The target is a TfoX N-terminal domain-containing protein from Alphaproteobacteria.

Target sequence: MFGGLCFMLNGNMLCGVHNGGGMFRVGKANEDAALDVNGVSPLAFTGKKMGGMLDVDDDLMADDARRAQVLALAVEFVGALPAK

Starting antibody Fv, with heavy (HC) and light (LC) chains each numbered sequentially: VH: EVQLVESGGGLVQPGGSLRLSCAASGYSISTKYTHWVRQAPGKGLEWVGMIDLRRGTIRFNPNFKDRFTISADTSKNTAYLQMNSLRAEDTAVYYCATSKPVLYPLDYWGQGTLVTVSS VL: DIQMTQSPSSLSASVGDRVTITCKSSQSLIGLFGLVNRLAWYQQKPGKAPKLLIYWAILLQSGVPSRFSGSGSGTDFTLTISSLQPEDFATYYCQQDKSYPFTFGQGTKVEIK

Folding the sequences together gives this model.
Amino acid sequence: MFGGLCFMLNGNMLCGVHNGGGMFRVGKANEDAALDVNGVSPLAFTGKKMGGMLDVDDDLMADDARRAQVLALAVEFVGALPAK
Amino acid sequence: EVQLVESGGGLVQPGGSLRLSCAASGYSISTKYTHWVRQAPGKGLEWVGMIDLRRGTIRFNPNFKDRFTISADTSKNTAYLQMNSLRAEDTAVYYCATSKPVLYPLDYWGQGTLVTVSS
Amino acid sequence: DIQMTQSPSSLSASVGDRVTITCKSSQSLIGLFGLVNRLAWYQQKPGKAPKLLIYWAILLQSGVPSRFSGSGSGTDFTLTISSLQPEDFATYYCQQDKSYPFTFGQGTKVEIK
């Protein structure tokens, strides 16, 4: 569900915001850590499984601490990518 | 386990030069930023600069940019701080530290190496 | 440069006390598209390197005891130790990484009676 705002870090997709919550690009290595945070679930949007992308609910998006936890994992992964 | 070990500190006369080393283990220095931070005796912390080996970029505190340079040798997993035209006020413990790209908090630090600039 | 000012410069407290240290920045530390405050807290014991406690103003670094917490936004930030322990005597520094050069507060020394 990628119909909302998209945030880019050095030309790479970092996270997105939509009416039902958000999505975060945490990378495969960070998936398990992110899924341990309440409100995080696997992304099933694209019809093709894209590892390293996770969906988050509105409760998480409104929670500064949980949102920052997932965002830190996303910045860790995306920040290490080559710039586009 | 991530470790950083600084070396190369010592006594040097004003106007002299010194090169500090920051030997990293438990990770590759090409995957994180390497920073230098100093602390004069009885004083607070001062950020000196950093190197991003992935992009080949260096950032300095403007107070040092004409006298200090930062470099690295990835084959030795070691970063360097070259200090030239040293002054008494450069006397400090020099730390190296790491941060993840874009996150920036200094998550691992070395033990520090003392530089004394004195006649 | 962003100036960082800590209060108090020093304090004395008993084991078990709640301790609060404040940090003010001369400019807003909101960064990363408005999503975070680029403020970290470090603890430094005599003769030792600093140790990261809190980053992005509110996130607890791995391995740091849960009695440490951070709060605040924009220019006003607080480090709280909910129940002071003997091992918490140290100097505490805030640091911004919003703009180069990165800058530290002058430090707050915490003494335990």

All structures and binding effects here are computed estimates that only experiments could confirm.

## Trial 1: HC 54

The first edit changed HC arginine 54 to leucine. The arginine, in CDR-H2, had rested against the target's Ala80 and hydrogen-bonded to its backbone. The variant was a better predicted binder and became the baseline. Leucine only grazed Ala80, so shedding a long, charged side chain may have mattered more than any contact.

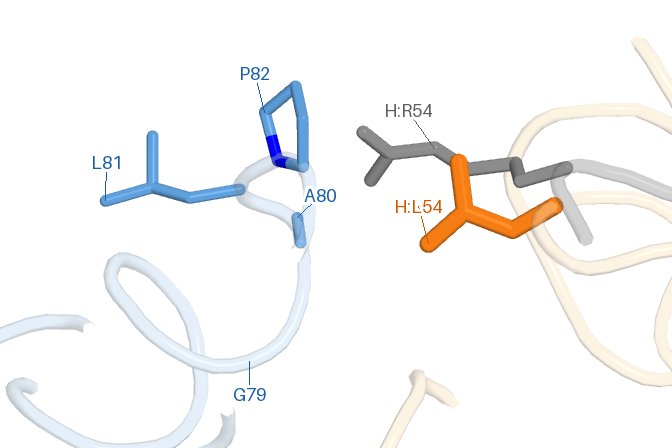
HC arginine 54 (gray) to leucine (orange), with target residues Gly79, Ala80 and Leu81 in blue. Each close-up shows one of several predicted models, with close polar atoms joined by dashes; the discussion ignores those that don't recur across predictions.

## Trial 2: HC 101

In CDR-H3, HC proline 101, which had brushed the target's Val75, Gly79 and Ala80, was changed to leucine. Binding was predicted to weaken sharply, and the edit was dropped. No reliable binding arrangement emerged. Proline restricts backbone motion, so it may have held the loop in shape.

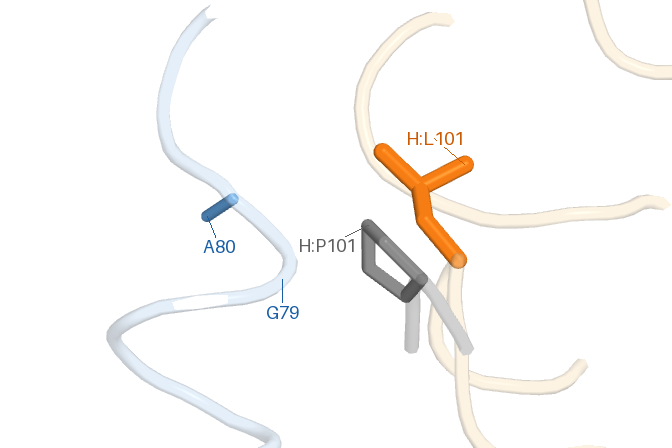
HC proline 101 to leucine, near target Gly79 and Ala80.

## Trial 3: HC 103

Next came HC leucine 103 to asparagine. The leucine had lain against the target's helical Ala72, Val75 and Glu76. Predicted affinity was lower, so leucine stayed. Asparagine kept no lasting contact, probably because its polar amide suited this largely nonpolar patch poorly.

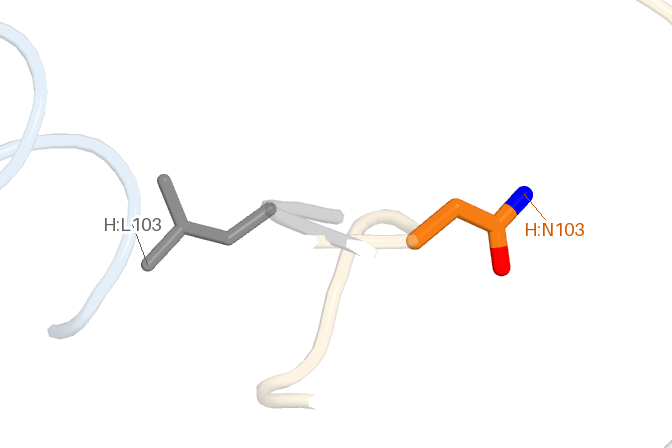
Close-up of HC leucine 103 to asparagine, with the old binder overlaid on the new pose.

## Trial 4: HC 54, HC 101 and LC 56

This trial combined HC leucine 54 to phenylalanine, HC proline 101 to glycine and LC tryptophan 56 to phenylalanine. The leucine had grazed the target's Ala80, the proline had brushed Val75, Gly79 and Ala80, and the tryptophan had covered Leu71, Ala72 and Val75.

The variant ranked far worse and was discarded. The model could not place it confidently. A looser loop or a smaller ring could have been responsible, but the edits were not separated.

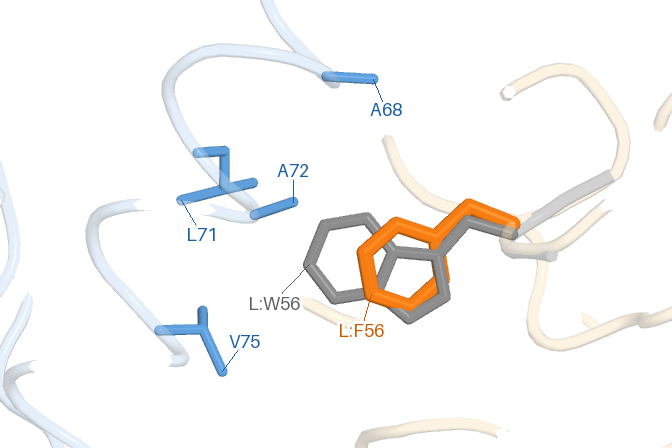
LC tryptophan 56 to phenylalanine, overlaid on the earlier pose by target Leu71, Ala72 and Val75.

## Trial 5: LC 59

LC leucine 59, in CDR-L2, had sat against the target's Ala68 and Gln69. Changing it to glycine made a much poorer predicted binder, and the baseline stood. The complex had no dependable pose, plausibly because glycine left no side chain to cover the helix.

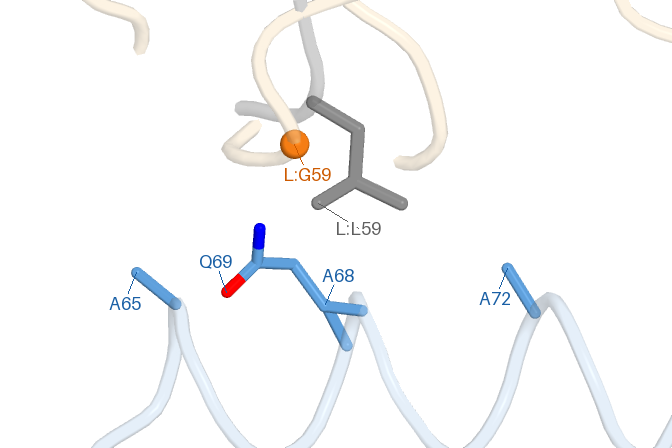
LC leucine 59 to glycine, beside target Ala68 and Gln69.

## Trial 6: HC 103

The edit was HC leucine 103 to proline, at the contact with the target's Ala72, Val75 and Glu76. By the model, this variant was far less likely to bind, and it was set aside. Its placement was uncertain. Although nonpolar, proline has little reach and may have distorted the loop.

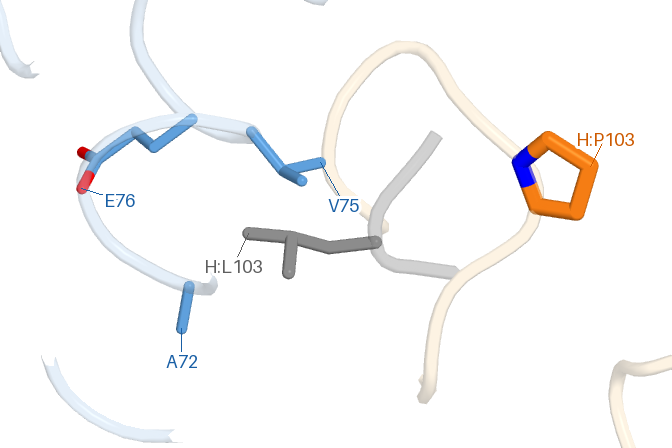
HC leucine 103 to proline, overlaid on the earlier pose by target Ala72, Val75 and Glu76.

## Trial 7: HC 55, HC 102 and LC 99

The edits were HC arginine 55 to isoleucine, HC valine 102 to phenylalanine and LC serine 99 to aspartate. The arginine had hydrogen-bonded to the target's Asn10, the valine had touched Leu9 and Val75, and the serine had made no regular contact.

Predicted affinity was higher, and all three entered the baseline. HC Phe102 lay against the target's Leu9, Asn10 and Gly79, HC Ile55 skimmed Asn10 and Ala83, and LC Asp99 stayed clear. HC Pro101 also settled onto Gly79, and LC Phe33 onto Leu9. Broader nonpolar packing may have helped, though no single edit could be credited.

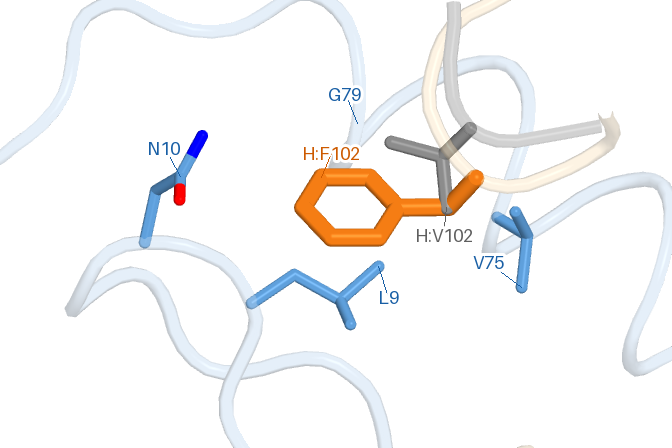
HC valine 102 to phenylalanine, among target Leu9, Asn10, Val75 and Gly79.

## Trial 8: HC 100 and LC 59

HC lysine 100 to glutamine was paired with LC leucine 59 to tyrosine. The lysine had formed a salt bridge with the target's Glu76, while the leucine had covered Ala68 and Gln69. The pair was predicted to weaken binding greatly and was not kept. No convincing complex formed. The lost charge, the bulky ring or both could explain this.

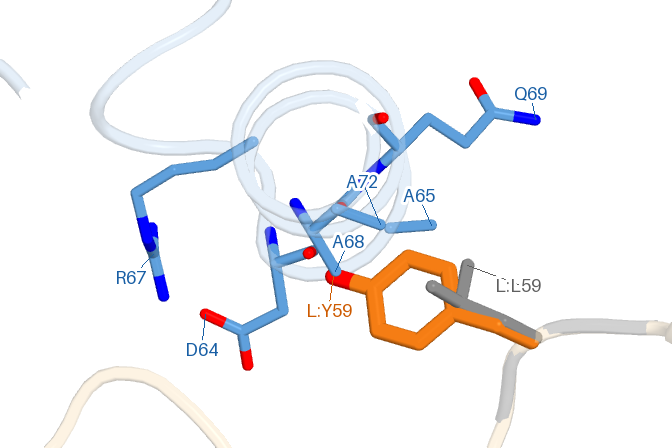
LC leucine 59 to tyrosine, overlaid on the earlier pose by target Ala68 and Gln69.

## Trial 9: HC 102

HC phenylalanine 102, lying against the target's Leu9, Asn10 and Gly79, was changed to tyrosine. It ranked about the same, so phenylalanine stayed. Tyrosine kept the Leu9 and Gly79 contacts and hydrogen-bonded to Asn10. That bond may only have repaid the cost of taking a polar group out of water.

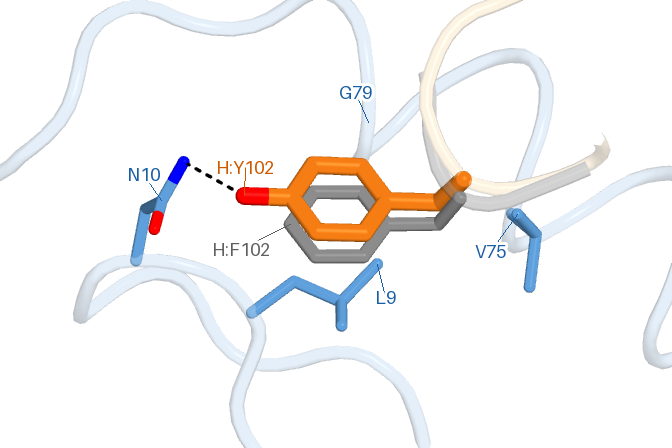
HC phenylalanine 102 to tyrosine, near target Leu9, Asn10 and Gly79.

## Trial 10: HC 105

HC proline 105 had no persistent contact with the target. Changing it to serine was predicted to strengthen binding, and the edit was carried forward. Serine made no lasting contact either, and HC Leu103 lost touch with the target's Glu76. The contacts did not explain the gain.

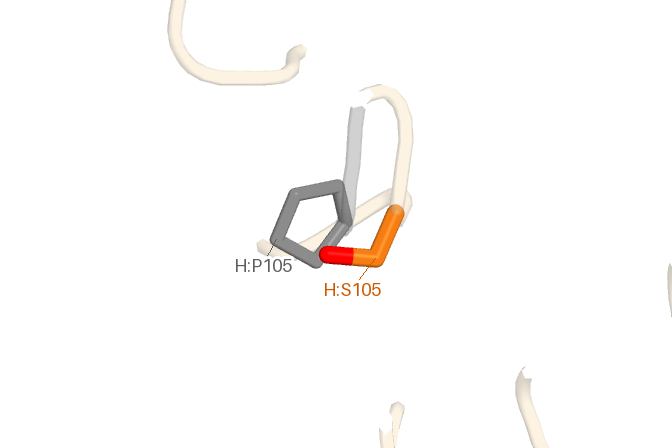
Close-up of HC proline 105 to serine.

## Trial 11: LC 102

In CDR-L3, LC phenylalanine 102, which had not consistently reached the target, was changed to tryptophan. Predicted affinity was essentially unchanged, as was the baseline. Tryptophan also stayed clear, which probably explains the small effect. Elsewhere, HC Leu103 regained the target's Ala72 and Glu76, while LC Leu32 left Leu71.

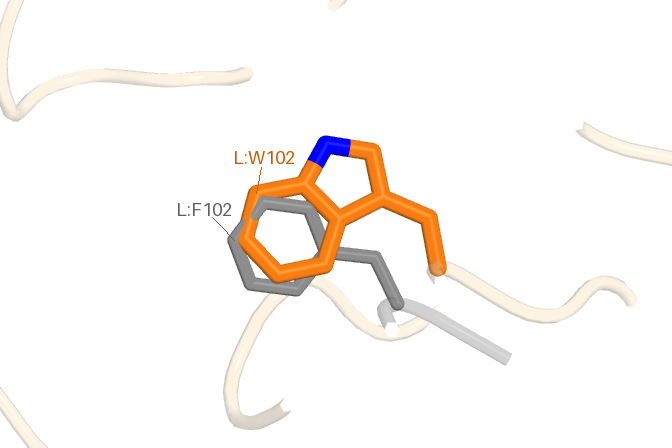
Close-up of LC phenylalanine 102 to tryptophan.

## Trial 12: HC 55, HC 102 and LC 35

This variant changed HC isoleucine 55 to serine, HC phenylalanine 102 to isoleucine and LC leucine 35 to tryptophan. The old residues had, respectively, skimmed the target's Asn10 and Ala83, covered Leu9, Asn10 and Gly79, and touched Leu71.

It was about as likely to bind, by the model, and was not adopted. LC Trp35 spread across the target's Phe7, Cys15, Val17, Met61, Arg67 and Leu71. HC Ile102 met Leu9 and Val75, and HC Ser55 lost contact. LC Phe33 traded Leu9 for Leu14, and LC Leu32 left Leu71. Gains and losses may have canceled.

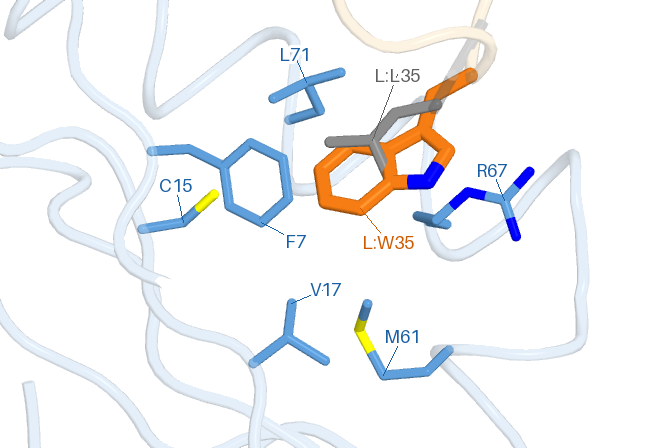
LC leucine 35 to tryptophan, among target Phe7, Cys15, Met61, Arg67 and Leu71.

## Trial 13: HC 54

HC leucine 54, by now resting on the target's Ala80, was changed back to arginine. The result was a poorer predicted binder, so leucine remained. Arginine hydrogen-bonded to the target's Gly79 backbone, while LC Phe33 lost Leu9. As in the first trial, a backbone hydrogen bond seemed insufficient to justify a charged side chain here.

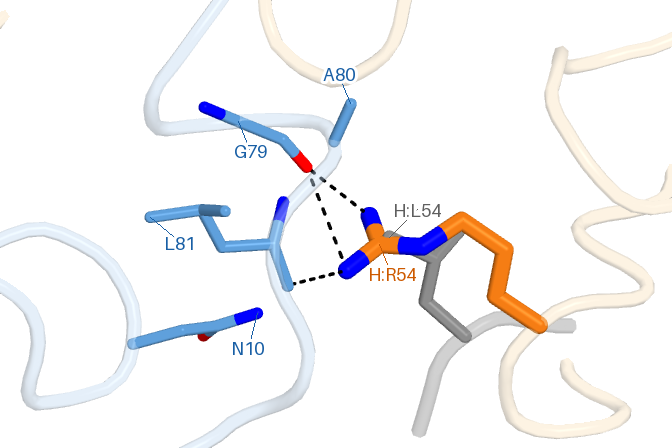
HC leucine 54 to arginine, near target Gly79 and Ala80.

## Trial 14: LC 59

The edit was LC leucine 59 to methionine, at the contact with the target's Ala68 and Gln69. Predicted affinity held steady, and leucine was retained. Methionine covered the same residues, suggesting that a similarly sized nonpolar chain could do the same job.

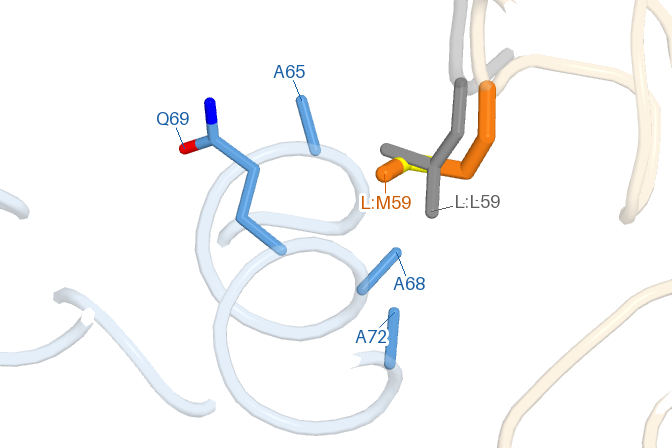
LC leucine 59 to methionine, beside target Ala68 and Gln69.

## Trial 15: LC 59

LC leucine 59, still against the target's Ala68 and Gln69, was changed to glutamate. This ranked far worse and was dropped. The model found no trustworthy pose. Burying a charge against alanine was probably costly, consistent with a need for nonpolar cover.

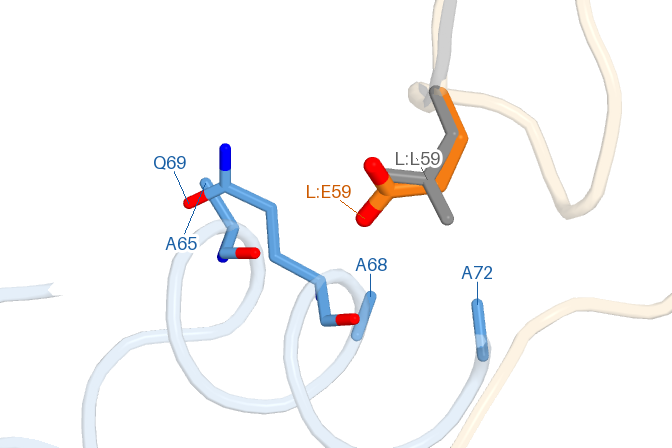
LC leucine 59 to glutamate, overlaid on the earlier pose by target Ala68 and Gln69.

## Trial 16: HC 103 and LC 58

HC leucine 103 to methionine was combined with LC isoleucine 58 to leucine. The former had touched the target's Val75, the latter Asp64 and Ala65. The variant was more likely to bind, by the model, and both edits were kept. Each position held its contacts, while LC Phe33 gained the target's Leu14 and LC Leu35 gained Phe7. Subtle shape changes may have seated the binder better, though neither edit was tested alone.

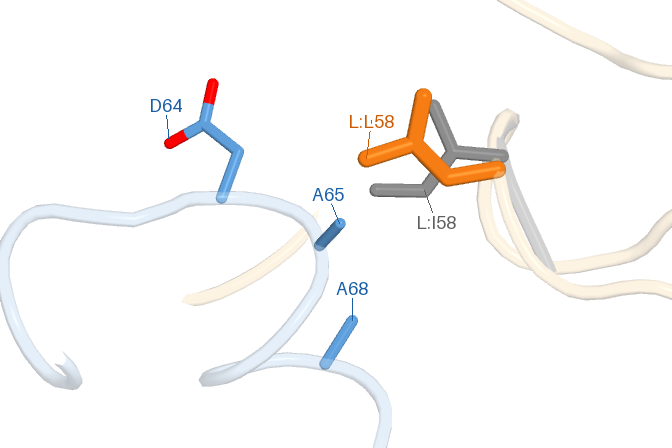
LC isoleucine 58 to leucine, beside target Asp64, Ala65 and Ala68.

## What the predictions favor

The best design came from trial 16. It was a far better predicted binder than the start, with a confidently modeled interface.

Final sequence: VH: EVQLVESGGGLVQPGGSLRLSCAASGYSISTKYTHWVRQAPGKGLEWVGMIDLLIGTIRFNPNFKDRFTISADTSKNTAYLQMNSLRAEDTAVYYCATSKPFMYSLDYWGQGTLVTVSS VL: DIQMTQSPSSLSASVGDRVTITCKSSQSLIGLFGLVNRLAWYQQKPGKAPKLLIYWALLLQSGVPSRFSGSGSGTDFTLTISSLQPEDFATYYCQQDKDYPFTFGQGTKVEIK

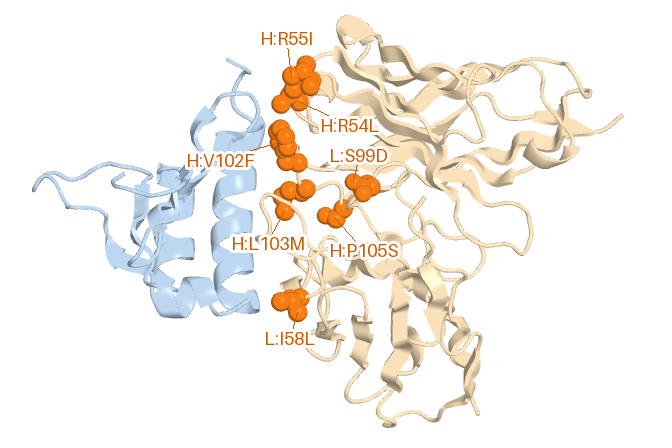
The final complex, with the target pale blue, the binder pale orange and the changed side chains as orange spheres.

The predictions favor nonpolar cover along the target's helical surface. LC Leu58 sat on Asp64 and Ala65, and LC Val36 and Leu59 on Ala68. LC Trp56 spanned Leu71, Ala72 and Val75, with HC Met103 also on Val75. LC Leu32, Phe33 and Leu35 together covered Leu71 and the strand residues Phe7, Leu9 and Leu14. HC Phe102 bridged Leu9, Asn10 and Gly79. Two polar links completed the interface: HC Lys100's salt bridge to Glu76 and LC Leu35's backbone hydrogen bond to Arg67.

By the model, this target wants leucine or methionine at LC 59 and HC 103, proline at HC 101, leucine over arginine at HC 54, and serine over proline at HC 105. Phenylalanine and tyrosine both suit HC 102. LC Trp56 and HC Lys100 seem worth keeping, though they were only changed alongside other edits. The predictions argue against glycine or glutamate at LC 59, asparagine or proline at HC 103, and leucine at HC 101.